Client: What is the target?

Consultant: A DUF3297 family protein from Variovorax sp., possibly just one domain of it. The site spans loops, strands and a little helix.

Client: Here is the target sequence: MTDAIERPPLPDHLSIDARSPHHVAAVFEHDIGIRFNGKDRTDVEEYCISEGWIKVPAGRALDRKGKPLLIKLKGRVEVFYR

And the starting antibody Fv: VH: QVQLVESGPEMRKPGESLKISCKTSGYTFTDSWIAWVRQLPGKGLQWMGIILPGNGDTRYHPSVQGHVTMSTDSSLTTAYLQWSSLKASDTGIYYCARENFNPGEGPRLDSWGQGTLVTVSS VL: DIQLTQSPDSLAVSLGERATINCKSSQSLNWPNSLMNDLAWYQHKSGQPPKLLFFWISNRASGVSDRFSGSGSGTDFTLTIDNLQAEDVALYYCQHSGFTSINFGQGTKLEIK

Co-folded model of the target and the binder:
């Protein structure tokens, strides 16, 4: 199975924002799943497994800079390649 | 309990104006977007646009941009959909729906009005 | 802007059997391709408003029978109805909710064979 798994380990902390120090471009070459408190989510912008949180958009809300407002939700984070 | 109650059926001729309403209750009116979704005869559901009460941020589907106006009245917790000049092709059923955002469940249209039948004919 | 194409346009399935409805998006909904990307399913029975079935592809809405399931990833999504019942006769829609817009598939009519 090693040849079928040319996928880097999923990090403890990962952001989709390419400007973030937690962005790891290599993992995004693969299809990634995220569960939060046992439920699949497709709206995650950033996660941290060890600290137990995800950041997600607060619907269509904007912050003071006119960018999507993100909120942090505390809970159990599971990540995996699909 | 969240409720959206729409105004009753309307009969109009082409070129006439019309304003239909969607009275909401059971939640804070300014916390959620209101979507308008229509079903024309023989067609599926079509999203027309959404509006955020309070600040009035409004997004229209291109096919209705310039033809309809969405608005709200926060003192009445009511959303409106309005035409200045109806066309026969506007005949259909018009739903309002609240876009619920719950951090655990995300944005979705989980509460709907009963629909307003609009008939436009000579 | 995300377009959704459902297949088939209509289907007839015998009571107690499995119905399968497919939805294809014009762009991948995989992370990290979109800020929001909520793929949902709705049931629309004649004379009633639409009813939410699933959000985030596979998460069942409150009050929805466990005979229903949602699945998929990328561009391909599926609504499955096991042990089909008479009350399941309806139009079914997939729906994408993005940051700026909402889009429905064209719908699939489900009938009893």
């Amino acid at each position: 199975m090693t040849d079928a798994i040319e996928r880097p380990p999923l990090p403890d902390h990962l952001s989709i924002d390419a400007r973030s120090p937690h962005h790891v471009a290599a993992v995004f070459e693969h299809d990634i799943g995220i569960r939060f408190n046992g439920k699949d989510r497709t709206d995650v912008e950033e996660y941290c497994i060890s600290e137990g949180w995800i950041k997600v958009p607060a619907g269509r809300a904007l912050d003071r800079k006119g960018k999507p407002l993100l909120i942090k939700l505390k809970g159990r984070v599971e990540v995996f390649y699909r | 309990q969240v409720q959206l109650v729409e105004s009753g059926p309307e009969m109009r001729k082409p070129g006439e104006s019309l304003k239909i309403s969607c009275k909401t209750s059971g939640y804070t009116f300014t916390d959620s977007w209101i979507a308008w979704v229509r079903q024309l005869p023989g067609k599926g559901l079509q999203w027309m646009g959404i509006i955020l009460p309070g600040n009035g941020d409004t997004r229209y589907h291109p096919s209705v941009q310039g033809h309809v106006t969405m608005s709200t009245d926060s003192s009445l917790t009511t959303a409106y959909l309005q035409w200045s000049s109806l066309k026969a092709s506007d005949t259909g059923i018009y739903y309002c729906a609240r876009e619920n955002f719950n951090p655990g469940e995300g944005p979705r249209l989980d509460s709907w009005g009963q629909g307003t039948l609009v008939t436009v004919s000579s | 802007d995300i377009q959704l194409t459902q297949s088939p346009d209509s289907l007839a399935v015998s009571l107690g059997e499995r119905a399968t409805i497919n939805c294809k998006s014009s762009q991948s909904l995989n992370w990290p391709n979109s800020l929001m990307n909520d793929l949902a399913w709705y049931q629309h029975k004649s004379g009633q408003p639409p009813k939410l079935l699933f959000f985030w592809i596979s998460n069942r809405a409150s009050g929805v029978s466990d005979r229903f399931s949602g699945s998929g990833s990328g561009t391909d999504f599926t609504l499955t109805i096991d042990n089909l019942q008479a009350e399941d006769v309806a139009l079914y829609y997939c729906q994408h909710s993005g940051f700026t817009s909402i889009n429905f598939g064209q719908g699939t009519k489900l009938e009893i064979k």

Consultant: Numbering runs sequentially along each chain. Antibody residues carry VH or VL; unlabelled residues are the target's. All structures and changes in binding here come from computation, not experiment. Each mutant is compared with the reference, the best design so far.

Client: Take VL W31L with VL G98Y. The tryptophan lies against L14, I16, F28, I32, I34, V44 and Y47, hydrogen-bonding to V44's backbone. The glycine's backbone bonds to R60.

Consultant: That mutant scores far below the start, with no reliable binding pose. Leucine may fit the hydrophobic patch poorly, or tyrosine may crowd R60; the two cannot be separated.

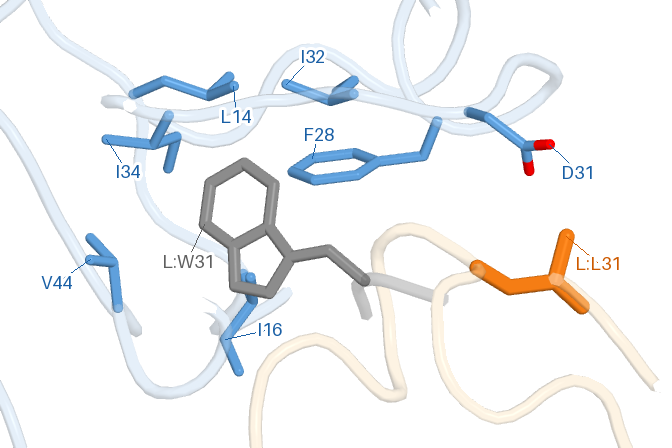
VL W31L near I16, F28 and I32, with the old side chain gray, the new one orange and target residues blue. In every panel, a dashed line is a polar contact in that particular model; the discussion ignores those that don't recur across predictions.

Client: What about VL W31I, on that same patch, with VH E99Y? The glutamate forms a salt bridge with R60.

Consultant: It is far less likely to bind, by the model, and its placement is again uncertain. Tyrosine cannot supply the negative charge, a plausible cost, though isoleucine may contribute. The start remains the reference.

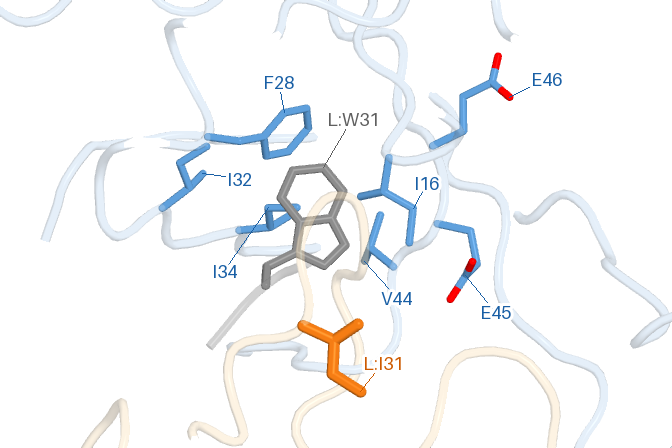
VL W31I laid onto the earlier design's pose, near I16, F28 and V44.

Client: And VL W31F with VH P107N? That proline has no consistent contact.

Consultant: The pair is predicted to be helpful and becomes the reference. Phenylalanine keeps most of the patch and reaches E45, giving up Y47 and the V44 hydrogen bond, so that bond seems dispensable. The asparagine only grazes G59. Either swap could explain the gain.

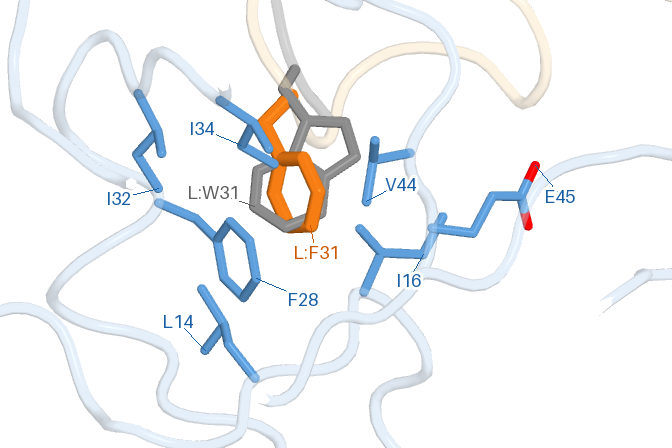
VL W31F among L14, I16, F28, I32, I34, V44 and E45.

Client: Consider VH F101L and VL F99V. The VH ring rests on A58, G59 and I71. The VL residue touches R60, L62 and P68, its backbone bonding to R60.

Consultant: Together they score far below the reference. Valine keeps those partners and VL I102 gains contact with R60, but leucine loses steady contact altogether. That suggests VH 101 needs the ring's reach, although valine also offers less surface.

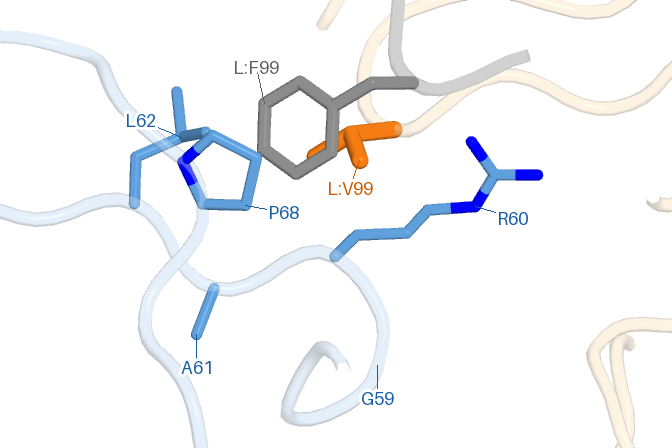
VL F99V beside R60, L62 and P68.

Client: How do VL F31Y and VL L35F fare? The phenylalanine covers the hydrophobic patch, and the leucine touches E45 and P68.

Consultant: They are predicted to be harmful. Tyrosine bonds to V44's backbone and reaches T42 but leaves L14 and E45, while VL F35 trades P68 for I16. VH P103's bond to R41 also goes, as do contacts with D31 and T42 elsewhere. The added bulk may shift the fit.

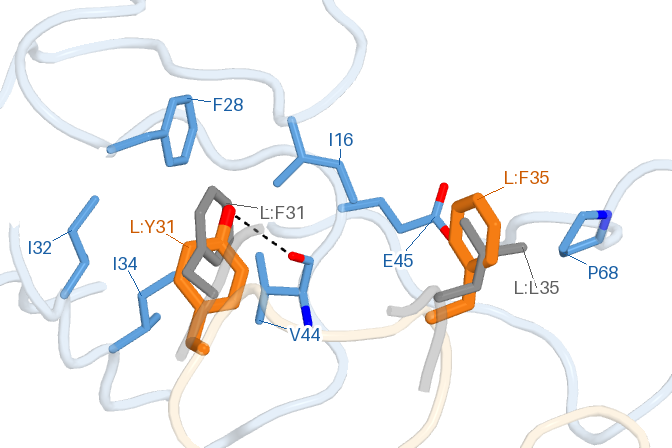
VL F31Y and VL L35F near I16, F28, V44, E45 and P68.

Client: Suppose we take VH P103Y with VL N30K. The proline sits on I71 and L73, with a backbone bond to R41. The asparagine hydrogen-bonds to D31.

Consultant: By the model, that mutant is less likely to bind. Lysine makes a salt bridge with D31, but tyrosine moves toward V56 and A58, keeping I71 while losing L73 and R41. VL contacts with K39, T42 and E45 also drop away. Compact, rigid proline may seat this loop better.

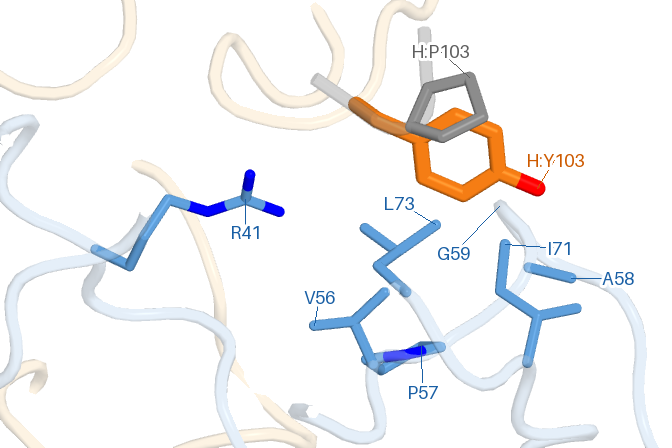
VH P103Y near R41, V56, A58, I71 and L73.

Client: What of VH D31S and VH G104E? The aspartate has no stable contact, and the glycine just brushes K39 and R41.

Consultant: This mutant scores above the reference and replaces it. Serine stays clear of the target, while glutamate's backbone bonds to K39. An acid could suit those basic neighbours, but no salt bridge appears, and the credit cannot be assigned.

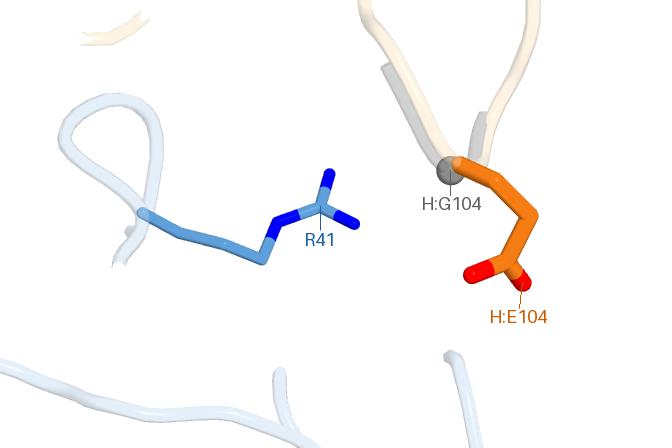
VH G104E beside R41.

Client: And VH R108K with VL G98S? The arginine has no lasting contact; the glycine has its backbone bond to R60.

Consultant: They are predicted to be harmless, with no real gain, so neither is kept. Lysine also sits away from the target, and serine preserves the bond, probably because it needs only the main chain.

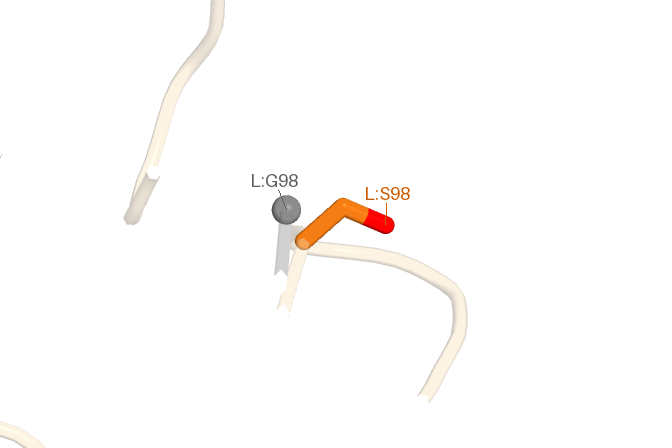
VL G98S, with no target residue close enough to draw.

Client: How about VL L35F with VL N37T? The leucine meets E45 and P68, and the asparagine's backbone bonds to T42.

Consultant: The result scores below the reference. Threonine keeps the bond, but phenylalanine touches only I16, and VL M36 loses G59. Both mutants carrying VL L35F abandon P68, so leucine seems the better fit, though that swap never appears alone.

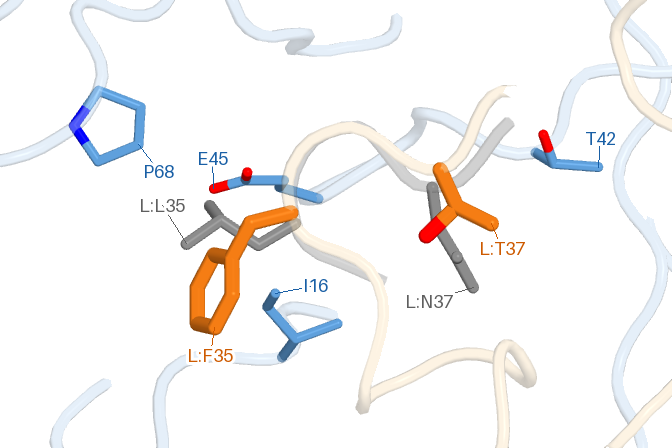
VL L35F and VL N37T near I16, T42, E45 and P68.

Client: Take VL N30Q and VL F99K. The asparagine bonds to D31; the phenylalanine lies along R60, L62 and P68.

Consultant: These are predicted to be very harmful. Glutamine leaves D31 and merely skims I32 and R82. Lysine retains P68 and the backbone bond to R60, but no longer packs against R60 or L62. Placing a positive charge beside R60 may hurt, even though VH R59 moves away from it.

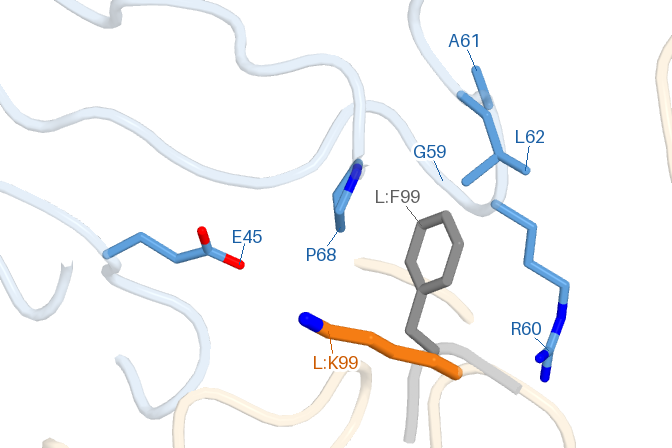
VL F99K near R60, L62 and P68.

Client: What happens with VL M36R and VL D38N? Methionine rests against G59 and R60, and aspartate lightly touches T42.

Consultant: Binding becomes much less likely, by the model. Arginine leaves R60, touching P57 and bonding to G59's backbone, while asparagine still skims T42. VH I50 and VH E99 stop packing against R60, and VH F101 loses I71. Adding a positive charge and removing a negative one probably unsettles R60's surroundings.

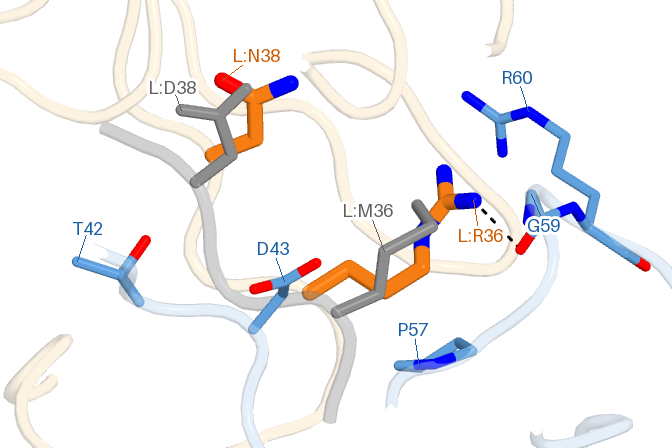
VL M36R and VL D38N near T42, P57, G59 and R60.

Client: And VH E104V with VL G98S? The old residues bond through their backbones to K39 and R60, respectively.

Consultant: That scores about level with the reference, which stays. Serine again holds R60, while valine loses K39 and only grazes R41. So neither the acid nor the K39 bond looks essential.

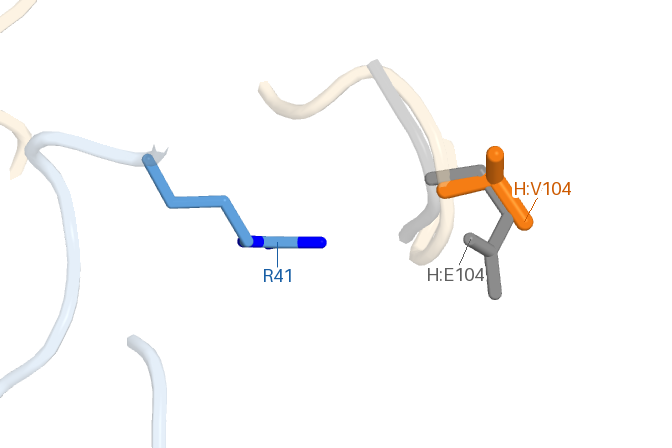
VH E104V beside R41.

Client: Consider VH E99D with VL P32F. Glutamate both packs against R60 and pairs with its charge; proline touches F28.

Consultant: The combination is predicted to be harmful. The shorter aspartate keeps the salt bridge but loses the packing. Phenylalanine adds L14 and I16, yet VL F31 loses F28 while gaining T42, VL N30 loses its D31 bond, and VL M36 leaves G59. The new ring may displace its neighbours.

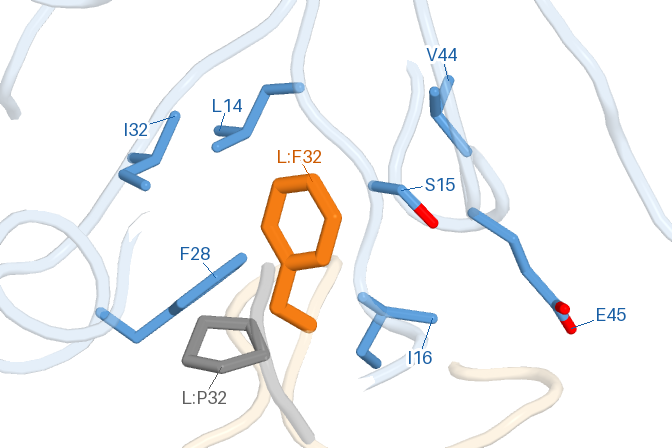
VL P32F near L14, I16 and F28.

Client: What about VL F31M and VL S97W? Phenylalanine covers L14, I16, F28, I32, I34 and V44, and serine hydrogen-bonds to R60.

Consultant: This mutant is more likely to bind, by the model, and becomes the reference. Methionine keeps I16, F28, I32 and I34, tryptophan hardly meets R60, and VL N30's bond to D31 disappears. Flexible methionine might settle well into the patch, but the contacts do not explain the gain.

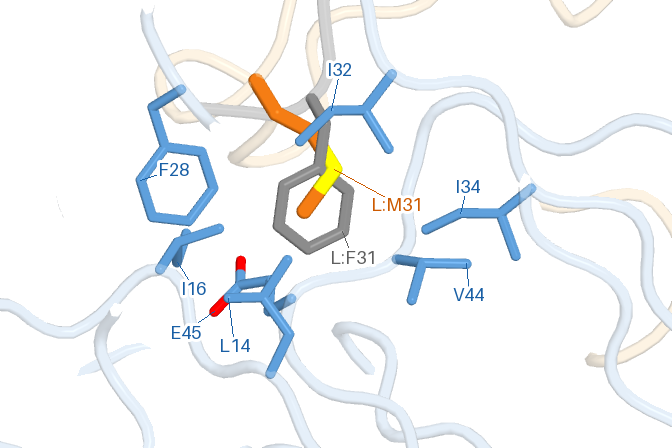
VL F31M near I16, F28, I32 and I34.

Client: And VL M31W with VL W97S, restoring the starting residues? Methionine now sits on that patch, with tryptophan at the fringe of R60.

Consultant: It scores below the reference. Tryptophan regains its broad coverage and V44 bond, serine bonds to R60, and VL N30 bonds to D31 again. However, VH I50 and VH E99 lose their packing against R60, which may matter more than the recovered hydrogen bonds.

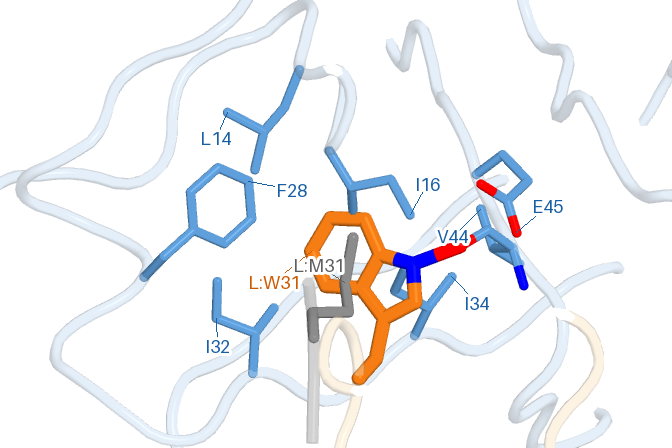
VL M31W among L14, I16, F28, I32, I34 and V44.

Client: Which design comes out best overall?

Consultant: The one carrying VH D31S, VH G104E, VH P107N, VL W31M and VL S97W. It scores far above the start, with a confidently predicted interface.

Its sequence is: VH: QVQLVESGPEMRKPGESLKISCKTSGYTFTSSWIAWVRQLPGKGLQWMGIILPGNGDTRYHPSVQGHVTMSTDSSLTTAYLQWSSLKASDTGIYYCARENFNPEEGNRLDSWGQGTLVTVSS VL: DIQLTQSPDSLAVSLGERATINCKSSQSLNMPNSLMNDLAWYQHKSGQPPKLLFFWISNRASGVSDRFSGSGSGTDFTLTIDNLQAEDVALYYCQHWGFTSINFGQGTKLEIK

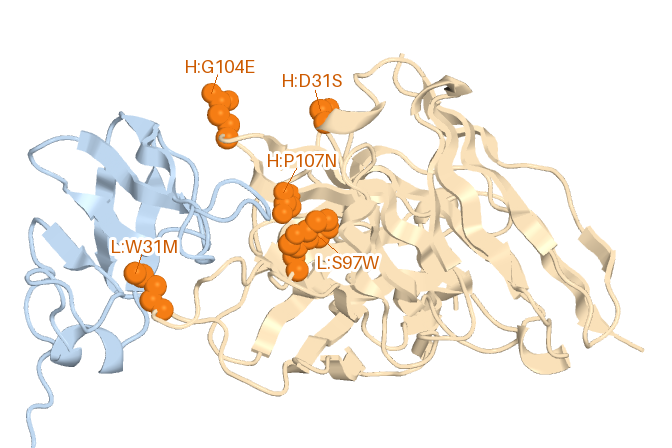
The final complex, with the target pale blue, the binder pale orange and side chains that differ from the start as orange spheres.

Client: So what does this target want from a binder?

Consultant: The predictions favor a close fit around R60: glutamate at VH 99 for charge, packing from VH W33, VH I50, VL M36 and VL F99, and backbone bonds from VL 98 and VL 99. They also favor methionine or phenylalanine at VL 31, against I16, F28, I32 and I34, with the methionine paired with VL W97. VH F101 supplies a ring over A58, G59 and I71, while VH P103, VL P32 and VL L35 provide compact nonpolar contacts. VH 104 and VH 108 appear tolerant, and VL 98 accepts serine.

Every swap comes paired, so single-position advice is inference. Still, the predictions argue against new positive charges near R60, losing the acid at VH 99, shrinking the rings at VH 101 and VL 99, and putting aromatics at VH 103, VL 32, VL 35 or VL 98. Leucine and isoleucine at VL 31 remain suspect, and an extra hydrogen bond is no guarantee of better predicted binding.